The target, a Fic family protein from Bacillaceae: MQEQINQLFEWYERNKDSLHPIALASHFHFRLVYIHPFADGNGRTARLVMNLILMQHGYPPAIIKAAPEHRLRYYGTLEKASIEGDIEPFVTLVADCVEESLQQYLQGLGIDKQGDDE

The starting design, a 67-residue minibinder: MKELAELLLSQQEKYDDDEETRLAARAIKRFLAEGISFEEVERILREIYKDDPESASIILRMLEYFQ

Here is the predicted structure of the unmutated complex.
């Protein structure tokens, strides 16, 4: 386990300056969950660390909504990556979540930057 | 970075209602935005994840990239 985590961070070092931040964060999340499959705690940790990676690169967080359809897509795309080796649906899910957060951030920034509350 | 960190951590708390994750996000905000030491955030995260010490270690290793 420690060796697998060390290898994950070695991969991160090799790729953090060349992969698109969304792809980088998505792959990190998937690789971490693959080391610790199906652990709810590891899923939470993987999401938190994925969002740290996004934030490091200037992106808003990818938020997985609690509604059943969003959770089913989240687990389904990770399962597809694990079983079929096809991570692209998960990367797309993360990109969609980042875009949604960006829209919310820009809306909040525009309203708050105007100073209308005062 | 500070404004995005506050947005990220606030949104994480909103959609992830797990107590451990919410507490961890708050501790990380204190480290990144409010200047508590790495040693202090390490102590906090290891307490939050006392039943899952590997998670604390992974989070802390990623936080080293924010130095």
């Amino acid at each position: 386990m420690q060796e697998q985590i060390n290898q994950l961070f070695e991969w991160y070092e090799r790729n953090k300056d060349s992969l698109h931040p969304i792809a980088l964060a998505s792959h990190f999340h998937f690789r971490l969950v693959y080391i610790h499959p199906f652990a709810d705690g590891n899923g939470r940790t993987a999401r938190l660390v994925m969002n740290l990676i996004l934030m490091q690169h200037g992106y808003p967080p990818a938020i997985i909504k609690a509604a059943p359809e969003h959770r089913l897509r989240y687990y389904g795309t990770l399962e597809k990556a694990s079983i079929e080796g096809d991570i692209e649906p998960f990367v797309t899910l993360v990109a969609d979540c980042v875009e949604e957060s960006l829209q919310q951030y820009l809306q909040g920034l525009g309203i708050d930057k105007q100073g209308d509350d005062e | 970075m500070k404004e995005l960190a506050e947005l990220l951590l606030s949104q994480q708390e909103k959609y992830d209602d797990d107590e451990e994750t919410r507490l961890a996000a708050r501790a990380i905000k204190r480290f990144l935005a409010e200047g508590i030491s790495f040693e202090e955030v390490e102590r906090i995260l290891r307490e939050i994840y006392k039943d899952d010490p590997e998670s604390a270690s992974i989070i802390l290793r990623m936080l080293e990239y924010f130095q």

The site was mostly helical. The binder's fourth helix lay across a hydrophobic stretch of the target that included Phe9, Leu48 and Leu52, while its first helix reached Met55, Pro61 and Tyr105. An acidic binder loop faced the target's Arg44 and Arg47. All structures here were computed, and every outcome rests on a model's assessment of the interface rather than on a measurement. The best design at each point served as the baseline.

## Mutant 1: positions 15 and 55

This mutant had isoleucine in place of Tyr15, which only grazed the target's Ile64 and Lys65, and alanine in place of Ser55, which hydrogen-bonded to the target's Thr45. Predicted affinity improved over the starting design, making this the baseline. Ile15 nestled against the target's Arg47, Ile64, Arg71 and Tyr75, with a backbone hydrogen bond to Ile64, while Ala55 still touched Thr45. The added packing may have helped, though the mutations came together.

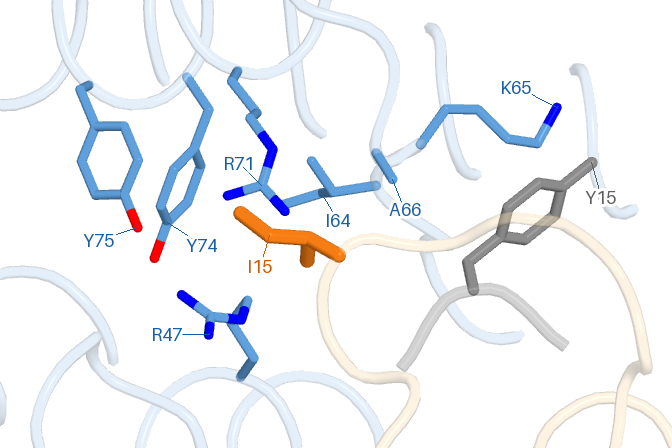
Isoleucine in place of Tyr15 near the target's Arg47, Ile64, Arg71 and Tyr75, with the old side chain gray, the new one orange and target residues blue. Throughout, dashed lines are the polar contacts of just the one model drawn; the text goes by what most predictions agree on, which may be fewer bonds.

## Mutant 2: positions 3, 59 and 66

Next came lysine in place of Glu3, threonine in place of Ile59 and alanine in place of Phe66. The originals touched the target's Tyr105, its Leu48, and its Leu52 and Gln56, respectively. As modelled, this was a heavy loss for binding, and the baseline stayed. The binder shifted: Lys3 had no stable partner, Thr59 kept Leu48, and Ala66 lost Leu52. Stripping hydrophobic bulk from the fourth helix was a plausible cause.

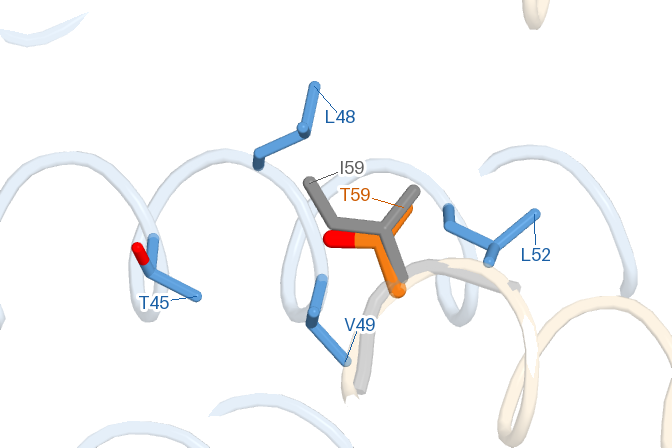
Threonine in place of Ile59, with the target's Thr45, Leu48, Val49 and Leu52.

## Mutant 3: position 15

The only mutation was tyrosine in place of Ile15, which sat against the target's Arg47, Ile64, Arg71 and Tyr75. One would expect this mutant to bind more weakly than the baseline, and it was set aside. The ring lay on the target's Ile63 and Lys65 instead, without the backbone hydrogen bond. In this setting, isoleucine apparently fitted better.

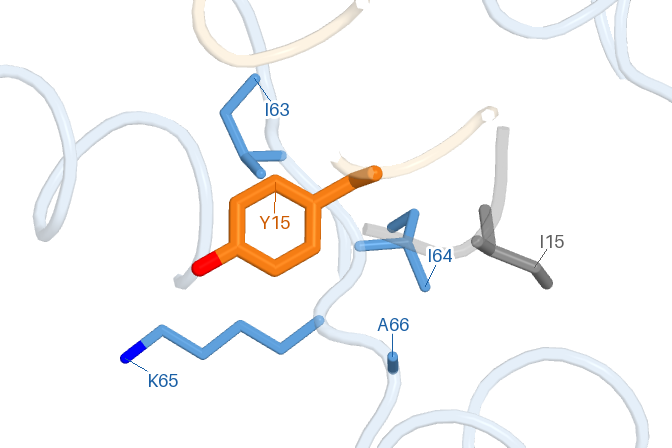
Tyrosine in place of Ile15, beside target residues Ile63 to Ala66.

## Mutant 4: positions 18 and 63

This mutant carried histidine in place of Asp18, which formed a salt bridge with the target's Arg44, and tyrosine in place of Leu63, which touched the target's Leu52. Its computed affinity was far lower, so the baseline held. No reliable pose emerged, leaving the cause uncertain, although a larger, polar-tipped ring may have fitted poorly against Leu52.

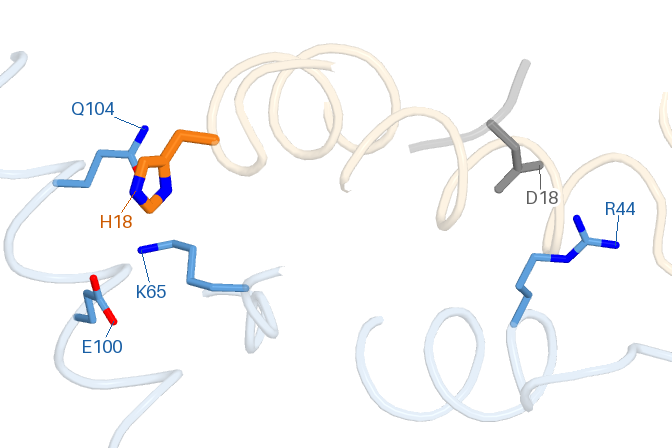
Histidine in place of Asp18, overlaid on the baseline pose with the target's Arg44, Lys65, Glu100 and Gln104.

## Mutant 5: positions 16, 18 and 65

Serine went in place of both Asp16 and Asp18, which paired with the target's Arg47 and Arg44. Phenylalanine went in place of Tyr65, which hydrogen-bonded to the target's Glu13 and Gln56. The binder was predicted to hold on more loosely, and the mutations were dropped. The pose moved, and although Phe65 kept its packing, the salt bridges and hydrogen bonds disappeared. Their combined loss may explain the result.

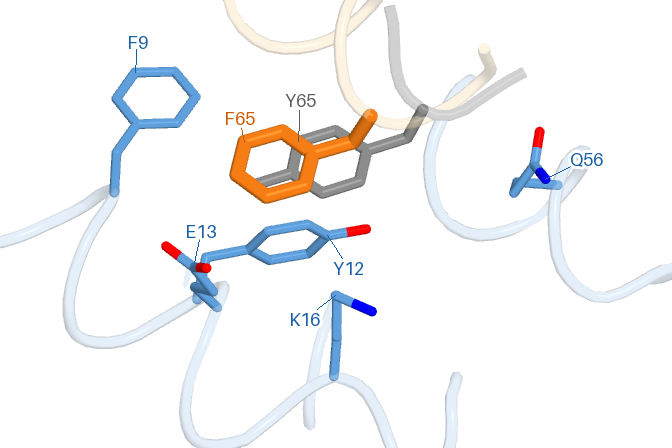
Phenylalanine in place of Tyr65, among the target's Phe9, Tyr12, Glu13, Lys16 and Gln56.

## Mutant 6: positions 3, 5 and 18

Here aspartate stood in place of Glu3, glycine in place of Ala5 and glutamate in place of Asp18. The originals had touched the target's Tyr105, brushed its Met55 and paired with its Arg44, respectively. The mutations were expected to lower affinity sharply and were not kept. In a shifted pose, Asp3 approached the target's like-charged Glu79, and Glu18 lay on the target's Ile63. Glycine may also have loosened the first helix.

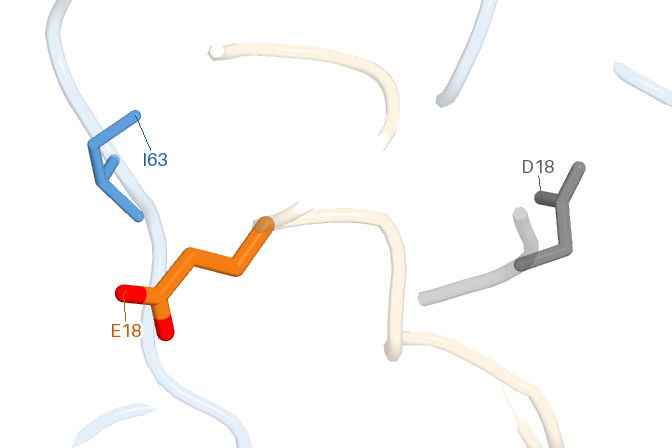
Glutamate in place of Asp18, next to the target's Ile63.

## Mutant 7: positions 8, 12 and 28

This mutant had asparagine in place of Leu8, serine in place of Gln12 and tryptophan in place of Ile28. Leu8 had rested on the target's Met55 and Pro61, Ile28 on its Leu48 and Leu52, and Gln12 had no consistent partner. Predicted affinity fell steeply, and the baseline remained. With no trustworthy pose, one can only suspect that a polar group at 8 or extra bulk at 28 spoiled the hydrophobic fit.

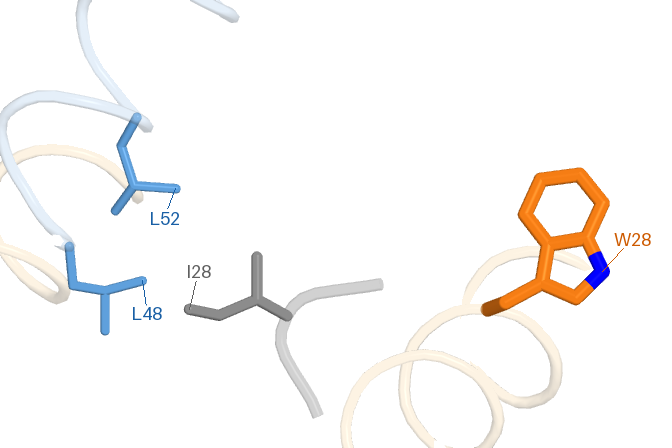
Tryptophan in place of Ile28, overlaid on the baseline pose by the target's Leu48 and Leu52.

## Mutant 8: position 15

Leucine was tried in place of Ile15, the residue against the target's Arg47, Ile64, Arg71 and Tyr75. By the model's account, this was a non-event for binding, and isoleucine stayed. Leucine kept the backbone hydrogen bond and similar packing, trading the target's Tyr75 for Tyr74. Either branching pattern seemed acceptable.

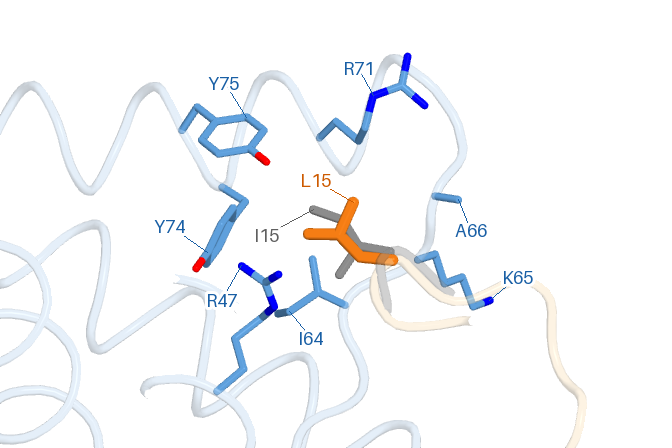
Leucine in place of Ile15, near the target's Arg47, Ile64, Arg71 and Tyr74.

## Mutant 9: position 52

Asparagine went in place of Asp52, a loop residue with no lasting target contact. One would expect this mutant to bind more tightly, and it became the baseline. Asn52 leaned on the target's Phe38 and hydrogen-bonded to the backbone of its Asp40. A neutral amide probably approached that acidic loop more easily than a carboxylate could. Meanwhile, the binder's Ile15 lost its backbone hydrogen bond.

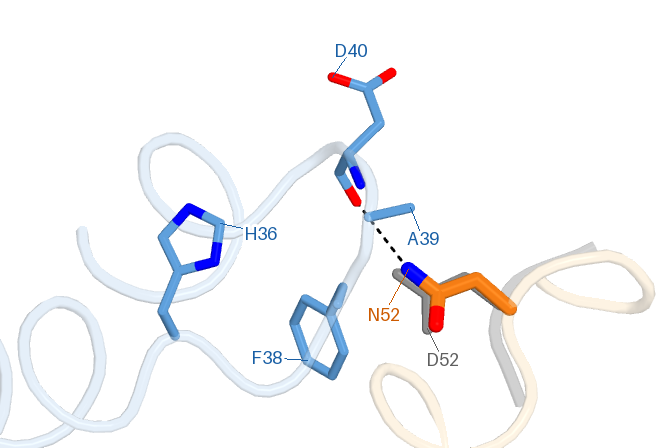
Asparagine in place of Asp52, by the target's His36, Phe38, Ala39 and Asp40.

## Mutant 10: positions 12, 15 and 18

This mutant put tyrosine in place of both Gln12 and Ile15, and serine in place of Asp18. Gln12 had skimmed the target's Leu48, Ile15 now touched its Arg47 and Ile63, and Asp18 paired with its Arg44. Computed affinity was higher, and all three mutations entered the baseline.

The binder's Tyr12 packed against the target's Leu48 and Ile63 and hydrogen-bonded to its Asn51. Tyr15 lay on Ile63 and Lys65, while the salt bridges from binder positions 16 and 18 vanished. Since tyrosine at 15 had hurt on its own earlier, Tyr12 was the likeliest contributor, though it was never tested alone.

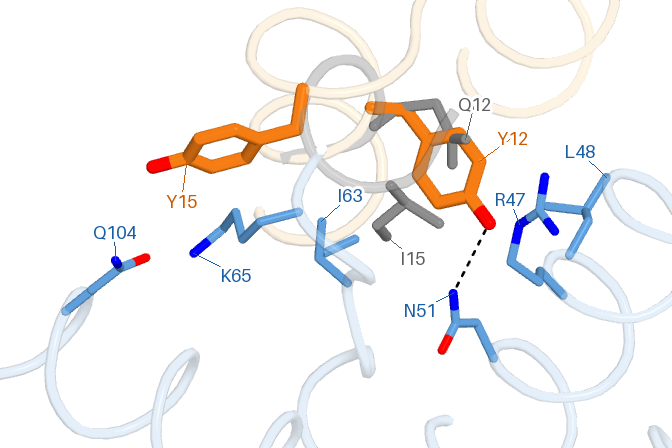
Tyrosines in place of Gln12 and Ile15, with the target's Leu48, Asn51, Ile63 and Lys65.

## Mutant 11: position 54

Isoleucine was placed at the site of Glu54, which touched the target's Phe38. The binder was predicted to hold on about as tightly, so glutamate stayed. Ile54 met the same ring and nothing new, suggesting that extra hydrophobicity had little to offer here.

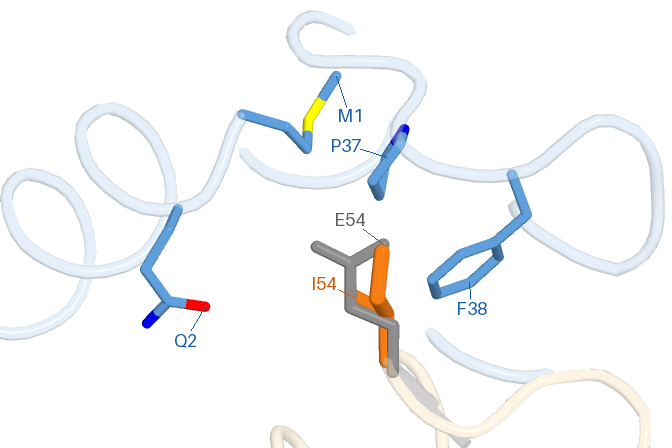
Isoleucine in place of Glu54, near the target's Pro37 and Phe38.

## Mutant 12: position 61

This mutant had phenylalanine in place of Arg61, which lay on the target's Phe9 and hydrogen-bonded to its Asn6. The mutation was expected to lower affinity greatly and was discarded. Phe61 packed on the target's Phe9 and Tyr12, but the hydrogen bond was gone, as were several first-helix contacts. Aromatic packing apparently could not replace arginine's combination of a long stalk and a polar tip.

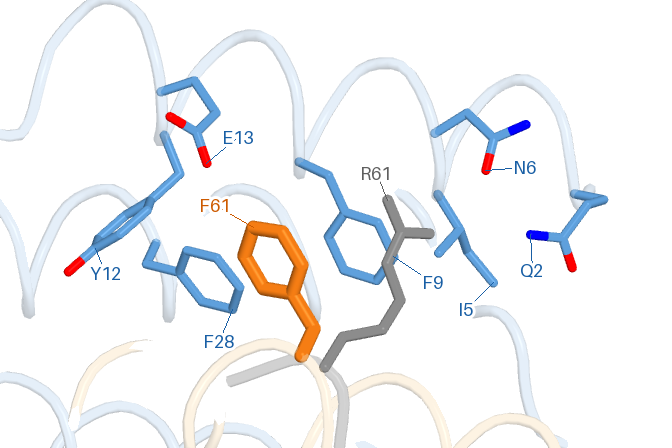
Phenylalanine in place of Arg61, with the target's Asn6, Phe9 and Tyr12.

## Mutant 13: position 20

Tyrosine went in place of Glu20, by now the salt-bridge partner of the target's Arg44. Predicted affinity dropped far below the baseline, which was retained. Tyr20 found no stable contact, and the binder's Thr21 also left Arg44. With Asp18 already replaced, Glu20 had probably become the main counterweight to that positive charge.

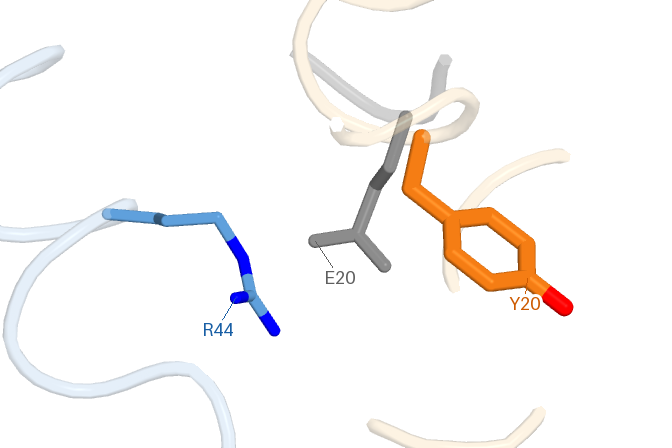
Tyrosine in place of Glu20, shown with the target's Arg44.

## Mutant 14: position 66

Isoleucine was tried in place of Phe66, which covered the target's Leu52 and Gln56. The modelled result was a loss for binding, so phenylalanine stayed. Ile66 touched the same residues, so the contacts did not explain the drop. Perhaps the broad ring buried more surface.

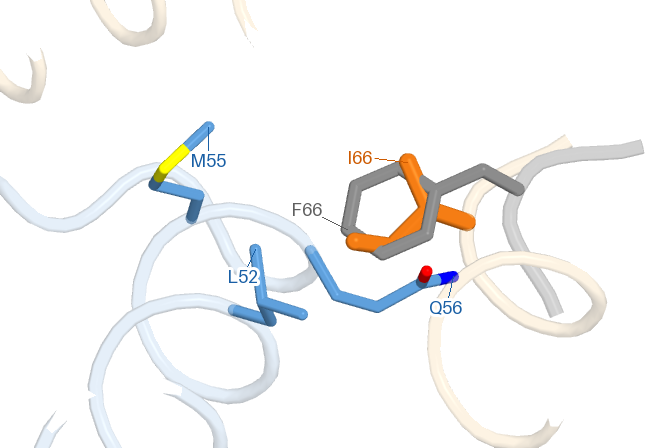
Isoleucine in place of Phe66, by the target's Leu52, Met55 and Gln56.

## Mutant 15: positions 3, 7 and 18

This mutant carried methionine in place of Glu3, phenylalanine in place of Leu7 and lysine in place of Ser18. Glu3 had grazed the target's Tyr105, Leu7 sat on its Pro60, Pro61 and Tyr105, and Ser18 hardly reached its Arg44. One would expect about equally tight binding, and the baseline was unchanged. Met3 packed on the target's Tyr105 and Leu109, and Phe7 added its Ser101 and Gln104. Lys18, however, brought positive charge near Arg44, possibly cancelling any benefit.

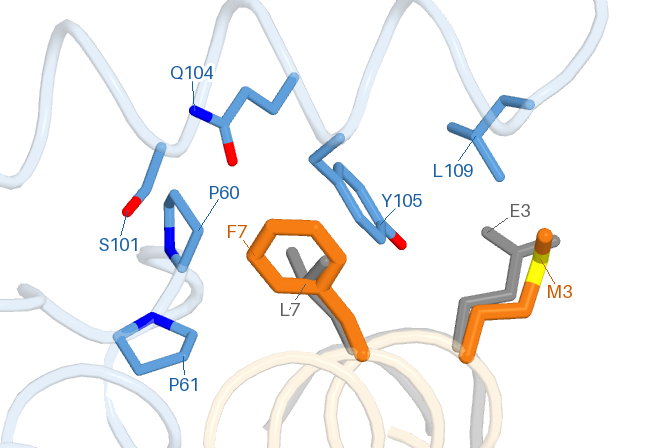
Methionine in place of Glu3 and phenylalanine in place of Leu7, near the target's Pro60, Pro61, Tyr105 and Leu109.

## Mutant 16: position 58

Leucine went in place of Ile58, which sat among the target's Ile5, Phe9, Leu32 and Phe38. Computed affinity was about the same, and isoleucine was kept. Leu58 exchanged Phe38 for the target's Val49, so this pocket seemed to accept either shape.

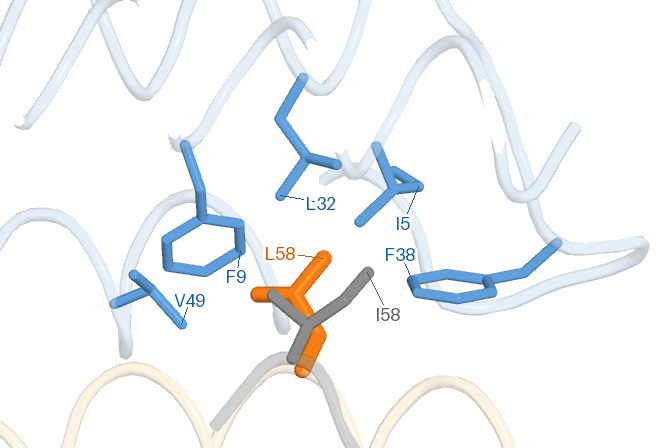
Leucine in place of Ile58, among the target's Ile5, Phe9, Leu32, Phe38 and Val49.

## The best design

The best design overall was mutant 10: MKELAELLLSQYEKYDDSEETRLAARAIKRFLAEGISFEEVERILREIYKDNPEAASIILRMLEYFQ

It differed from the start by Tyr12, Ser18, Asn52 and Ala55. Its modelled interface was confident, and its predicted binding was far better than the starting design's.

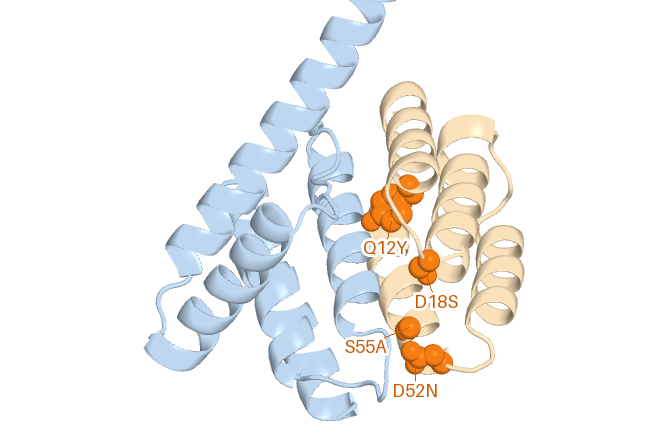
The final complex, with the target pale blue, the binder pale orange and side chains that differ from the start as orange spheres.

## What this target wants

The predictions favored a hydrophobic core, with binder residues Ile28, Ile58, Ile59, Met62, Leu63 and Phe66 covering the target from Phe9 to Leu52, and Leu7 and Leu8 beside its Pro61. Position 58 accepted leucine, whereas 66 preferred its aromatic ring.

Around that core, they favored well-matched polar groups on the binder: asparagine at 52 for the backbone of the target's Asp40, arginine at 61 for Asn6, and an acid at 20 for Arg44. Tyrosines at 12 and 65 offered both packing and hydrogen bonds, though neither was tested in isolation. Position 15 appeared to depend on its neighbors, and 54 and 18 could vary in some settings.

The models argued against trading the polar anchors at 20 and 61 for aromatic rings. Less conclusively, because the mutations came in groups, they also disfavored shrinking core residues, making them polar, or crowding positions 28 and 63.